# Swapping side chains in an antibody against a Microviridae nonstructural protein

The surface this antibody covers on its target, a nonstructural protein from Microviridae sp., has three parts: an acidic patch of strands and loops, a largely hydrophobic middle, and a helix bearing positive charges.

Target: MKNSEKQKSPIQNLYGIYDVKAGRYFPPFTNENHKTAVRAFRSMANSEESLIAKNPEDFRLFHFGDFDPNDGQIDALDQPFHVCDAMDFFREQNPTESTSIEHLIL

Starting antibody Fv: VH: QVQLQQSGAELSKPGASVKMSCKASGYTFTSYYMHWIKQRPGQGLEWIGYIYPSRGLTEYNQNFKDKATLTADKSSSTAYMELSSLTSEDSAVYYCARNEPVLDYWGQGTTLTVSS VL: DIQLTQSPSSLAVSAGDNVTMSCKSSQSVGDDEENFYFLAWYQQKPGQSPKLLIYWARKRYSGVPDRFTGSGSGTDFTLTISRVQVEDLAIYYCHQFDDGYTFGGGTKLEIK

A model of the two together, with the target as the first chain:
Amino acid sequence: MKNSEKQKSPIQNLYGIYDVKAGRYFPPFTNENHKTAVRAFRSMANSEESLIAKNPEDFRLFHFGDFDPNDGQIDALDQPFHVCDAMDFFREQNPTESTSIEHLIL
Amino acid sequence: QVQLQQSGAELSKPGASVKMSCKASGYTFTSYYMHWIKQRPGQGLEWIGYIYPSRGLTEYNQNFKDKATLTADKSSSTAYMELSSLTSEDSAVYYCARNEPVLDYWGQGTTLTVSS
Amino acid sequence: DIQLTQSPSSLAVSAGDNVTMSCKSSQSVGDDEENFYFLAWYQQKPGQSPKLLIYWARKRYSGVPDRFTGSGSGTDFTLTISRVQVEDLAIYYCHQFDDGYTFGGGTKLEIK
């Protein structure tokens, strides 16, 4: 009963937002998976005061690898993998629809 | 270039076990998830499970958790799948595939034939 | 389990035609608010292993010709192949990786 099966924190993922104009990434952050990372990125793109909201064509979300919070190990991908663009929240989804969904992300 | 080289065809009898391999090259083996997929003749694709070699972390399709065992050898960059208690239903082509963004590189497949 | 239903099961067209094929999931495979879906399309030519064409419903994988287009939202997804070529003879599978890992039954594309 009392063995090495202590509760462990889930593996986290490392992400970065690339600024195409500046040619560099923002400081990296963790999230549980791509779904939660995309949601966080969209939230930043919806902030009216953020650089991302003002210039969505310049920002891209990348996955760097995994982070194990139990021992601090980082397993980096060979190169960052492109997840999505801030512009993806502003593109039209259906030719017959208005642009209201994309403008809401603005 | 990323390459996944799978072991050769297997001919087995019912009730036996088989262990097949998937040797990775051209990338950092420990940084990517390795998945295994079953394809029966003339049928679609069925996910078996994955292994994350860095940590030995595995997840299995519930249909395969009593059938398949996934392991990895970091020093040889090789993933393994063992299938136990073979039946004719296990006759299939088995693929290994690397995950990022999803299954982007696939091995050539290992054909398993279980003869009655 | 999330089930994926592909239709049609097979179709035959002439080279140069445009084709569409459908993948319907038993439940959402992503986040409709974010318009972000964990859905992929694979091509399997005779005697070959599957090849990734499209991921996240719409994103074309590196090296895939732009005549392959993924679309859809919610539970309804479509792969479109414009100006079909003879080498497009294959079975096409959709795949979800939101909750578990599931493949559709495939759509076989034949060239007349």

Numbering is sequential along each chain. Antibody residues are labelled heavy or light, and all others belong to the target.

The heavy chain faces Asp66, Asp68, Asp75 and Asp78, the light chain faces Lys35, Arg39 and Arg42, and the two meet over Phe81. Each trial applies one or more swaps to the incumbent, the best design so far. All structures and effects on binding come from computation, not experiment.

## Trial 1: heavy R55Y

Heavy R55Y is predicted to impair binding severely and is dropped. In CDR-H2, heavy Arg55 forms a salt bridge with Asp68, which uncharged tyrosine cannot replace. The variant has no reliable modelled position on the target, so this explanation is an inference.

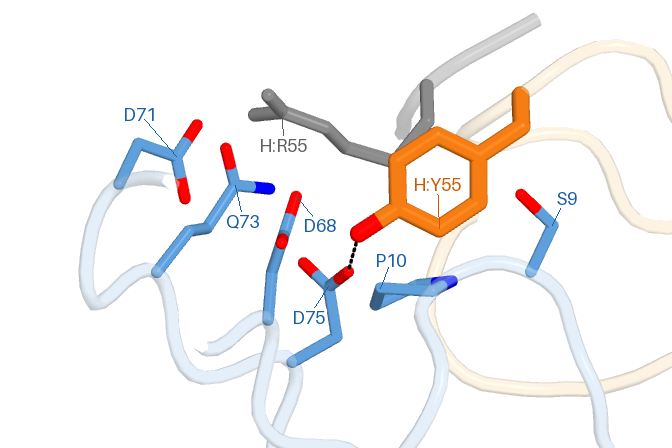
Heavy R55Y near Asp68 and Asp71, with the old side chain gray, the new one orange and target residues blue. In every panel, a dashed line is a polar contact in that particular model; some don't hold up in repeat predictions, and the text doesn't count them.

## Trial 2: heavy Y32F/E100Q/P101M

With heavy Y32F/E100Q/P101M, predicted binding is much weaker, and the starting design stays. Heavy Tyr32 hydrogen-bonds to the Asp78 backbone, heavy Glu100 bonds to His63, and heavy Pro101 rests against Phe81. The swaps remove a hydroxyl, a charge and a rigid ring together. Any could matter, and the new contacts are uncertain.

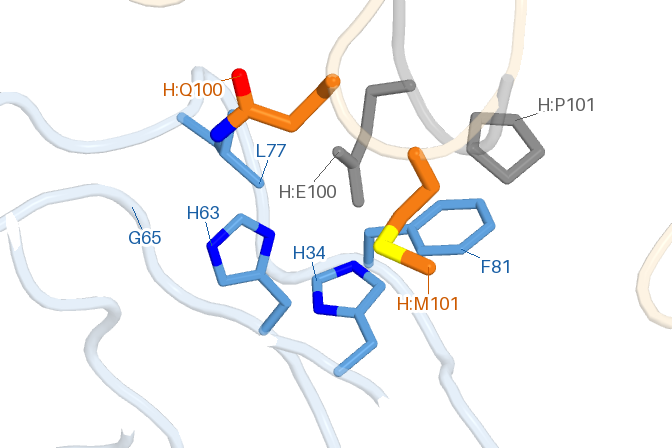
Heavy E100Q/P101M, overlaid on the earlier pose, near His63, Leu77 and Phe81.

## Trial 3: light D31Q

Light D31Q is predicted to improve binding and becomes the incumbent. This CDR-L1 position trades a salt bridge with Arg39 for packing against Lys35 and a hydrogen bond to its backbone. Light Glu34 also gains contact with Phe89, and light Phe36 with Cys84, suggesting that a better-seated loop outweighs the lost charge pair.

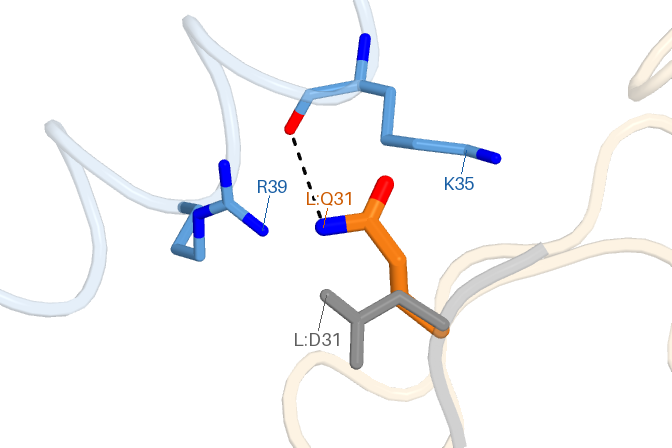
Light D31Q beside Lys35 and Arg39.

## Trial 4: light R58K

Light R58K is predicted to be neutral and is not adopted. Neither side chain at this CDR-L2 position contacts the target steadily, and both are positive. Light Phe36 loses its contact with Cys84 at no evident cost.

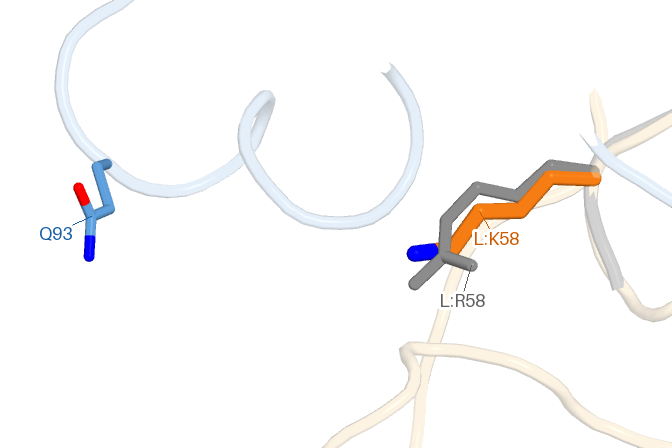
Light R58K with Gln93.

## Trial 5: heavy Y52H and light E34T/R58K

With heavy Y52H and light E34T/R58K, the modelled interaction gets stronger, and all three swaps carry forward. Heavy His52 keeps the tyrosine's hydrogen bond to Asp66 but loses its contacts with Asp75. Light Thr34 still lies against Val38, Arg42 and Phe89, although light positions 33 and 34 both lose salt bridges to Arg42. Light Lys58 still makes no lasting contact. These losses do not explain the gain, and no single swap can take the credit.

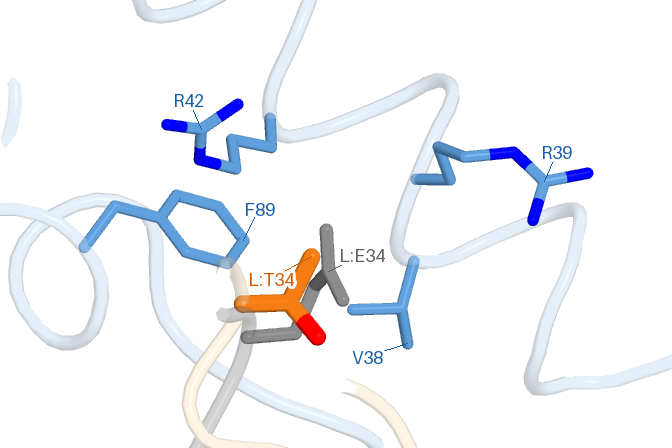
Light E34T among Val38, Arg39, Arg42 and Phe89.

## Trial 6: heavy S54G/L57P and light F36Y

Heavy S54G/L57P with light F36Y is a poorer predicted binder, so the incumbent stands. Glycine forfeits the hydrogen bonds from heavy Ser54 to Gln73 and Asp75, and heavy Arg55 loses its bond to Gln73. Heavy Pro57 only grazes Ile11, where leucine packed. Light Tyr36 adds a hydrogen bond to the Val83 backbone, apparently too little to compensate.

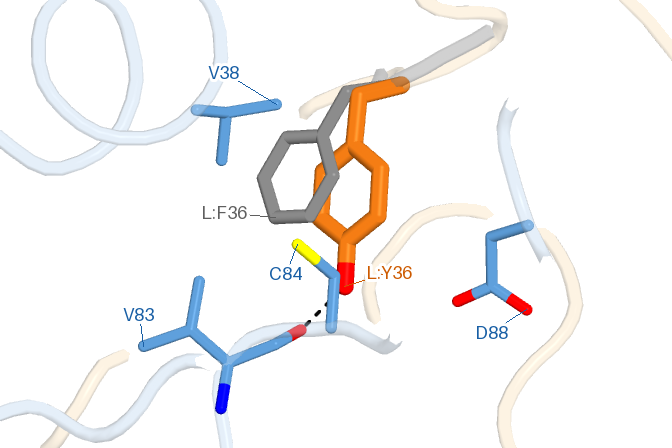
Light F36Y beside Val38, Val83 and Cys84.

## Trial 7: heavy R55N

Heavy R55N is predicted to be deleterious and is discarded. In the incumbent, heavy Arg55 forms salt bridges with Asp68 and Asp71, hydrogen-bonds to Gln73 and leans on Ile11. Short, neutral asparagine hardly reaches Ile11 and Asp68. Since bulky tyrosine also fared poorly, the position seems to need charge as well as reach.

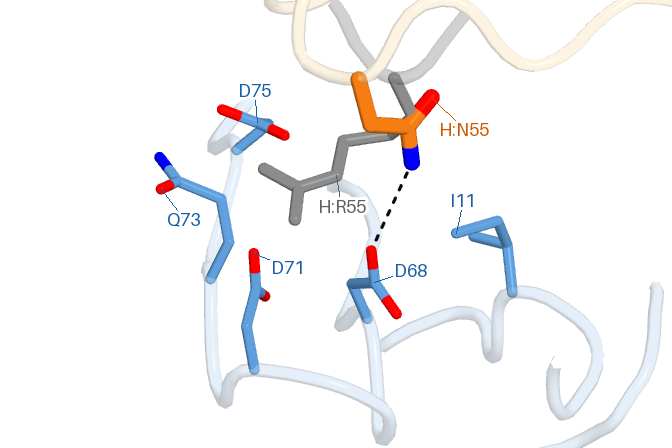
Heavy R55N near Ile11, Asp68, Asp71 and Gln73.

## Trial 8: heavy Y27W and light G30P/F36K

Heavy Y27W with light G30P/F36K makes predicted binding far weaker and is rejected. Heavy Tyr27 and light Gly30 only brush the target, whereas light Phe36 sits against Val38, Val83 and Cys84. No dependable complex emerges, but lysine may suit that hydrophobic patch badly, and proline may distort the loop.

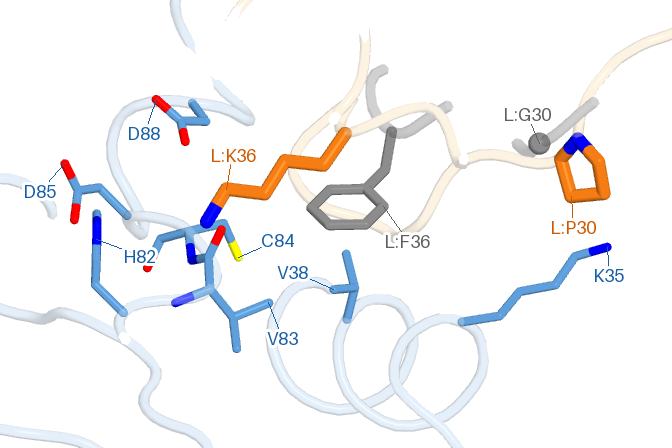
Light G30P/F36K, overlaid on the earlier pose, near Lys35, Val38, Val83 and Cys84.

## Trial 9: heavy R55Q and light E33D/K59L

After heavy R55Q and light E33D/K59L, the modelled interaction gets much weaker, leaving the incumbent in place. Glutamine cannot reproduce the salt bridges of heavy Arg55, nor leucine the hydrogen bond from light Lys59 to His82. Light Glu33 bonds to Arg42 through its backbone, which aspartate could in principle preserve. The variant's placement is uncertain, but earlier trials make the lost arginine a likely contributor.

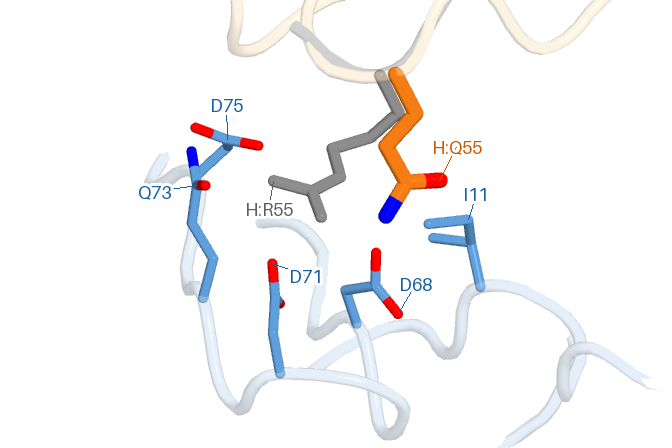
Heavy R55Q, overlaid on the earlier pose, near Asp68, Asp71 and Gln73.

## Trial 10: heavy E100N and light F36I/W56E

Heavy E100N with light F36I/W56E is predicted to impair binding and is set aside. Heavy Asn100 still meets Phe81 but loses Leu77 and the hydrogen bond to His63. Light Ile36 exchanges contact with Val83 for Asp88. Where light Trp56 covered His34, Phe81 and Val83, glutamate merely skims His82 and Val83. Thinner packing across the middle is a plausible cause.

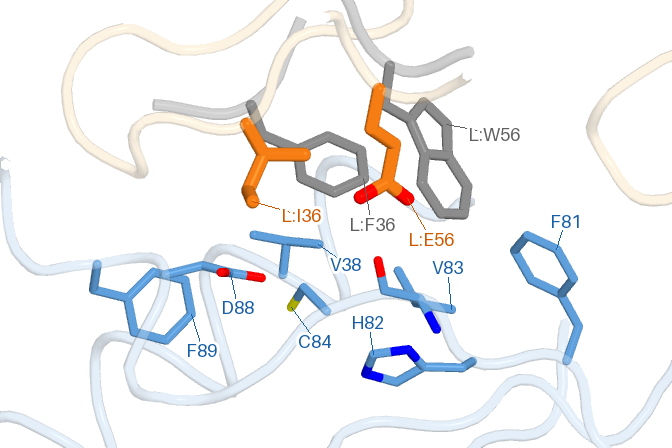
Light F36I/W56E near Val38, Phe81, Val83 and Cys84.

## Trial 11: heavy P101F

Heavy P101F gives a poorer predicted binder, so proline stays in CDR-H3. Phenylalanine adds His34, His63 and Val83 to the existing Phe81 contact. However, light Trp56 loses Phe81, light Phe36 loses Val83, and light Lys59 loses His82. The larger ring appears to gain its contacts by crowding its neighbours.

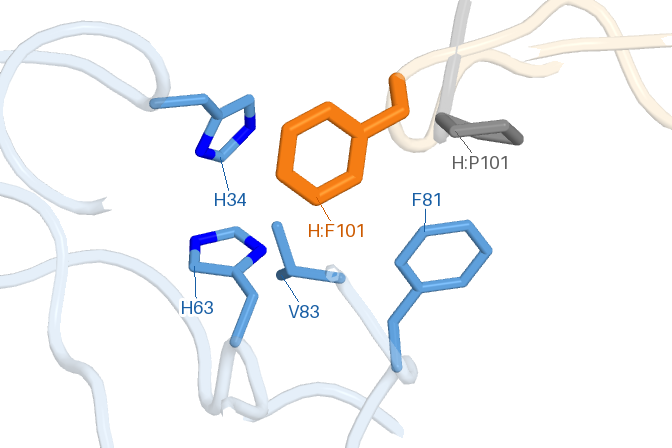
Heavy P101F among His34, His63, Phe81 and Val83.

## Trial 12: light Q31D/E33L/T34Y

With light Q31D/E33L/T34Y, predicted binding is weaker, and the incumbent holds. Light position 31 stops packing against Lys35, and light position 33 loses its backbone hydrogen bond to Arg42. Light Tyr34 keeps Arg42 but gives up Val38 and Phe89. The whole loop seems to fit the helix less closely.

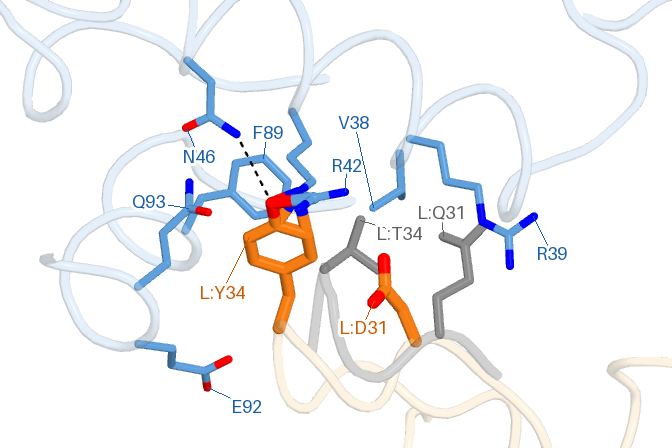
Light Q31D/T34Y near Val38, Arg39, Arg42 and Phe89.

## Trial 13: heavy S31T and light G30P/F36S

Heavy S31T with light G30P/F36S is predicted to be strongly deleterious and is dropped. Heavy Ser31 hydrogen-bonds to the Ala76 backbone, and threonine retains a hydroxyl. As in trial 8, light Gly30 becomes proline and light Phe36 loses its ring, so either may be responsible. The complex is too uncertain to show which.

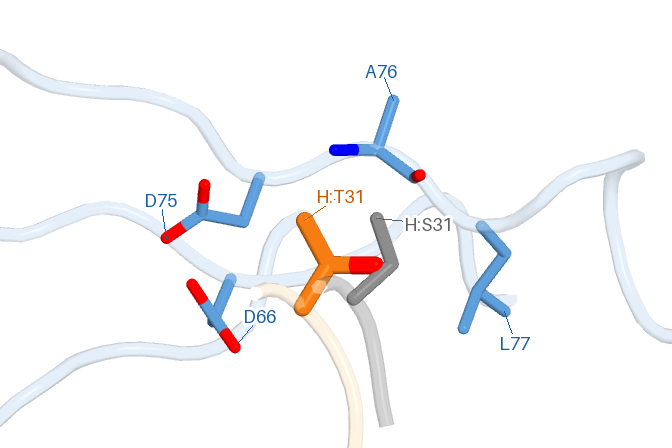
Heavy S31T, overlaid on the earlier pose, near Asp75, Ala76 and Leu77.

## Trial 14: heavy Y27F

Heavy Y27F leaves predicted binding essentially unchanged and is not kept. Either ring at this CDR-H1 position makes only glancing contact with Asp78, so the hydroxyl appears dispensable.

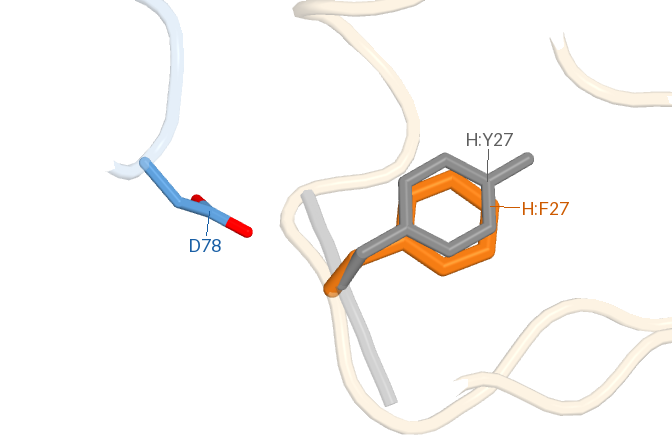
Heavy Y27F beside Asp78.

## Trial 15: heavy T30R and light Q31D/E33L

Heavy T30R with light Q31D/E33L is a better predicted binder and becomes the incumbent. Heavy Arg30 forms a salt bridge with Asp75, which threonine scarcely reached. Light Asp31 restores the salt bridge to Arg39 while still meeting Lys35. Light Leu33 keeps the backbone bond to Arg42 and adds packing against it, although light Lys59 loses its bond to His82.

Trial 12 made the same two light swaps, with light T34Y in place of heavy T30R. The contrast suggests that the tyrosine hurts, the arginine helps, or both.

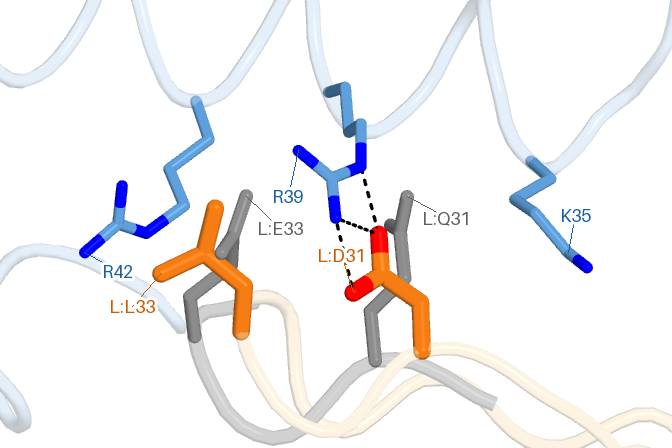
Light Q31D/E33L beside Lys35, Arg39 and Arg42.

## Trial 16: heavy Y32W/Y33L and light L33H

Heavy Y32W/Y33L with light L33H is predicted to impair binding greatly and is rejected. Heavy Trp32 lies against Leu77 and Asp78 but lacks the tyrosine's hydrogen bond to the Asp78 backbone. Heavy Leu33 loses faint contacts with Ile11 and Asp66, while light His33 keeps the backbone bond to Arg42 without the packing. These modest changes only partly explain so large a drop.

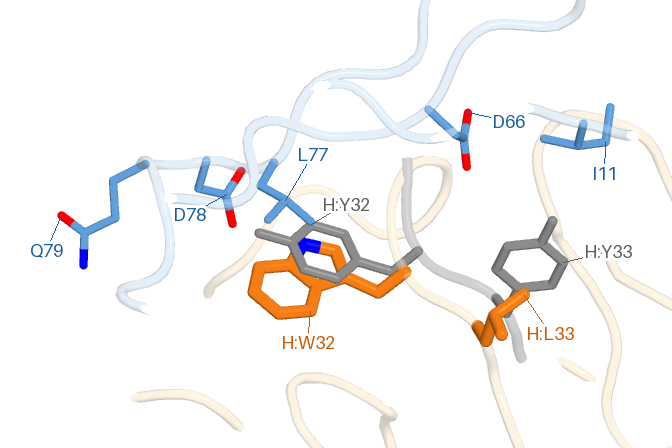
Heavy Y32W/Y33L near Ile11, Asp66, Leu77 and Asp78.

## Trial 17: heavy L57P

Heavy L57P is predicted to be neutral, and the incumbent remains. Both side chains only graze Ile11, and light Asp31 loses its packing against Arg39 without apparent penalty. Although the background differs, this hints that the decline in trial 6 involved the other swaps.

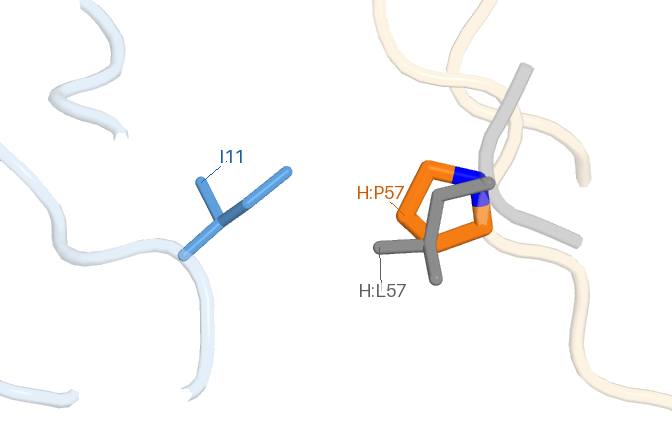
Heavy L57P beside Ile11.

## The resulting design

The best design comes from trial 15, and its predicted binding is far stronger than that of the start. It carries heavy T30R/Y52H and light E33L/T34 in place of the original light Glu33/Glu34, together with light R58K, while light position 31 has returned to aspartate. Its interface is modelled with confidence.

Final antibody Fv: VH: QVQLQQSGAELSKPGASVKMSCKASGYTFRSYYMHWIKQRPGQGLEWIGYIHPSRGLTEYNQNFKDKATLTADKSSSTAYMELSSLTSEDSAVYYCARNEPVLDYWGQGTTLTVSS VL: DIQLTQSPSSLAVSAGDNVTMSCKSSQSVGDDLTNFYFLAWYQQKPGQSPKLLIYWAKKRYSGVPDRFTGSGSGTDFTLTISRVQVEDLAIYYCHQFDDGYTFGGGTKLEIK

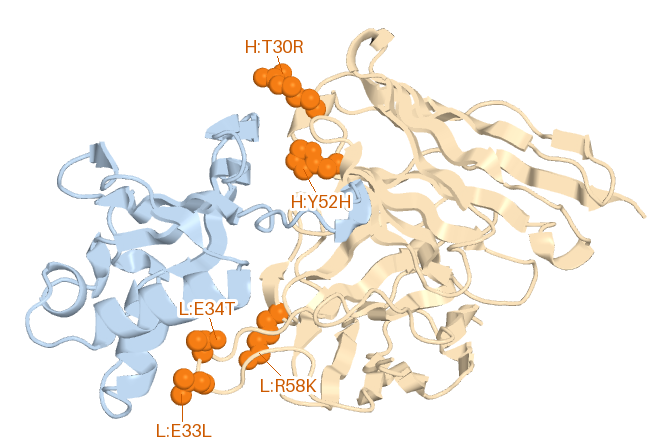
The final complex, with the target pale blue, the antibody pale orange and side chains that differ from the start as orange spheres.

## What this target wants

At the acidic patch, the predictions favor positive charges and hydrogen-bond donors. Heavy Arg55 has the clearest support, since both single replacements weaken predicted binding. Heavy Arg30, Tyr32, His52 and Ser54 extend that network, though they were changed only alongside other swaps.

In the middle, they favor aromatic rings at light Phe36 and Trp56 beside compact heavy Pro101, with heavy Glu100 bonding to His63. Along the helix, the preferred design mixes charge with packing: light Asp31 and Asp98 pair with Arg39 and Lys35, while light Leu33 and the small light Thr34 lie against Arg42.

The predictions argue against neutral residues at heavy 55 and a bulky ring at heavy 101. Combined swaps also cast doubt on tryptophan at heavy 32, proline at light 30, tyrosine at light 34, and lysine or serine at light 36. Extra contacts at one position seem worthwhile only when the neighbouring residues keep their fit.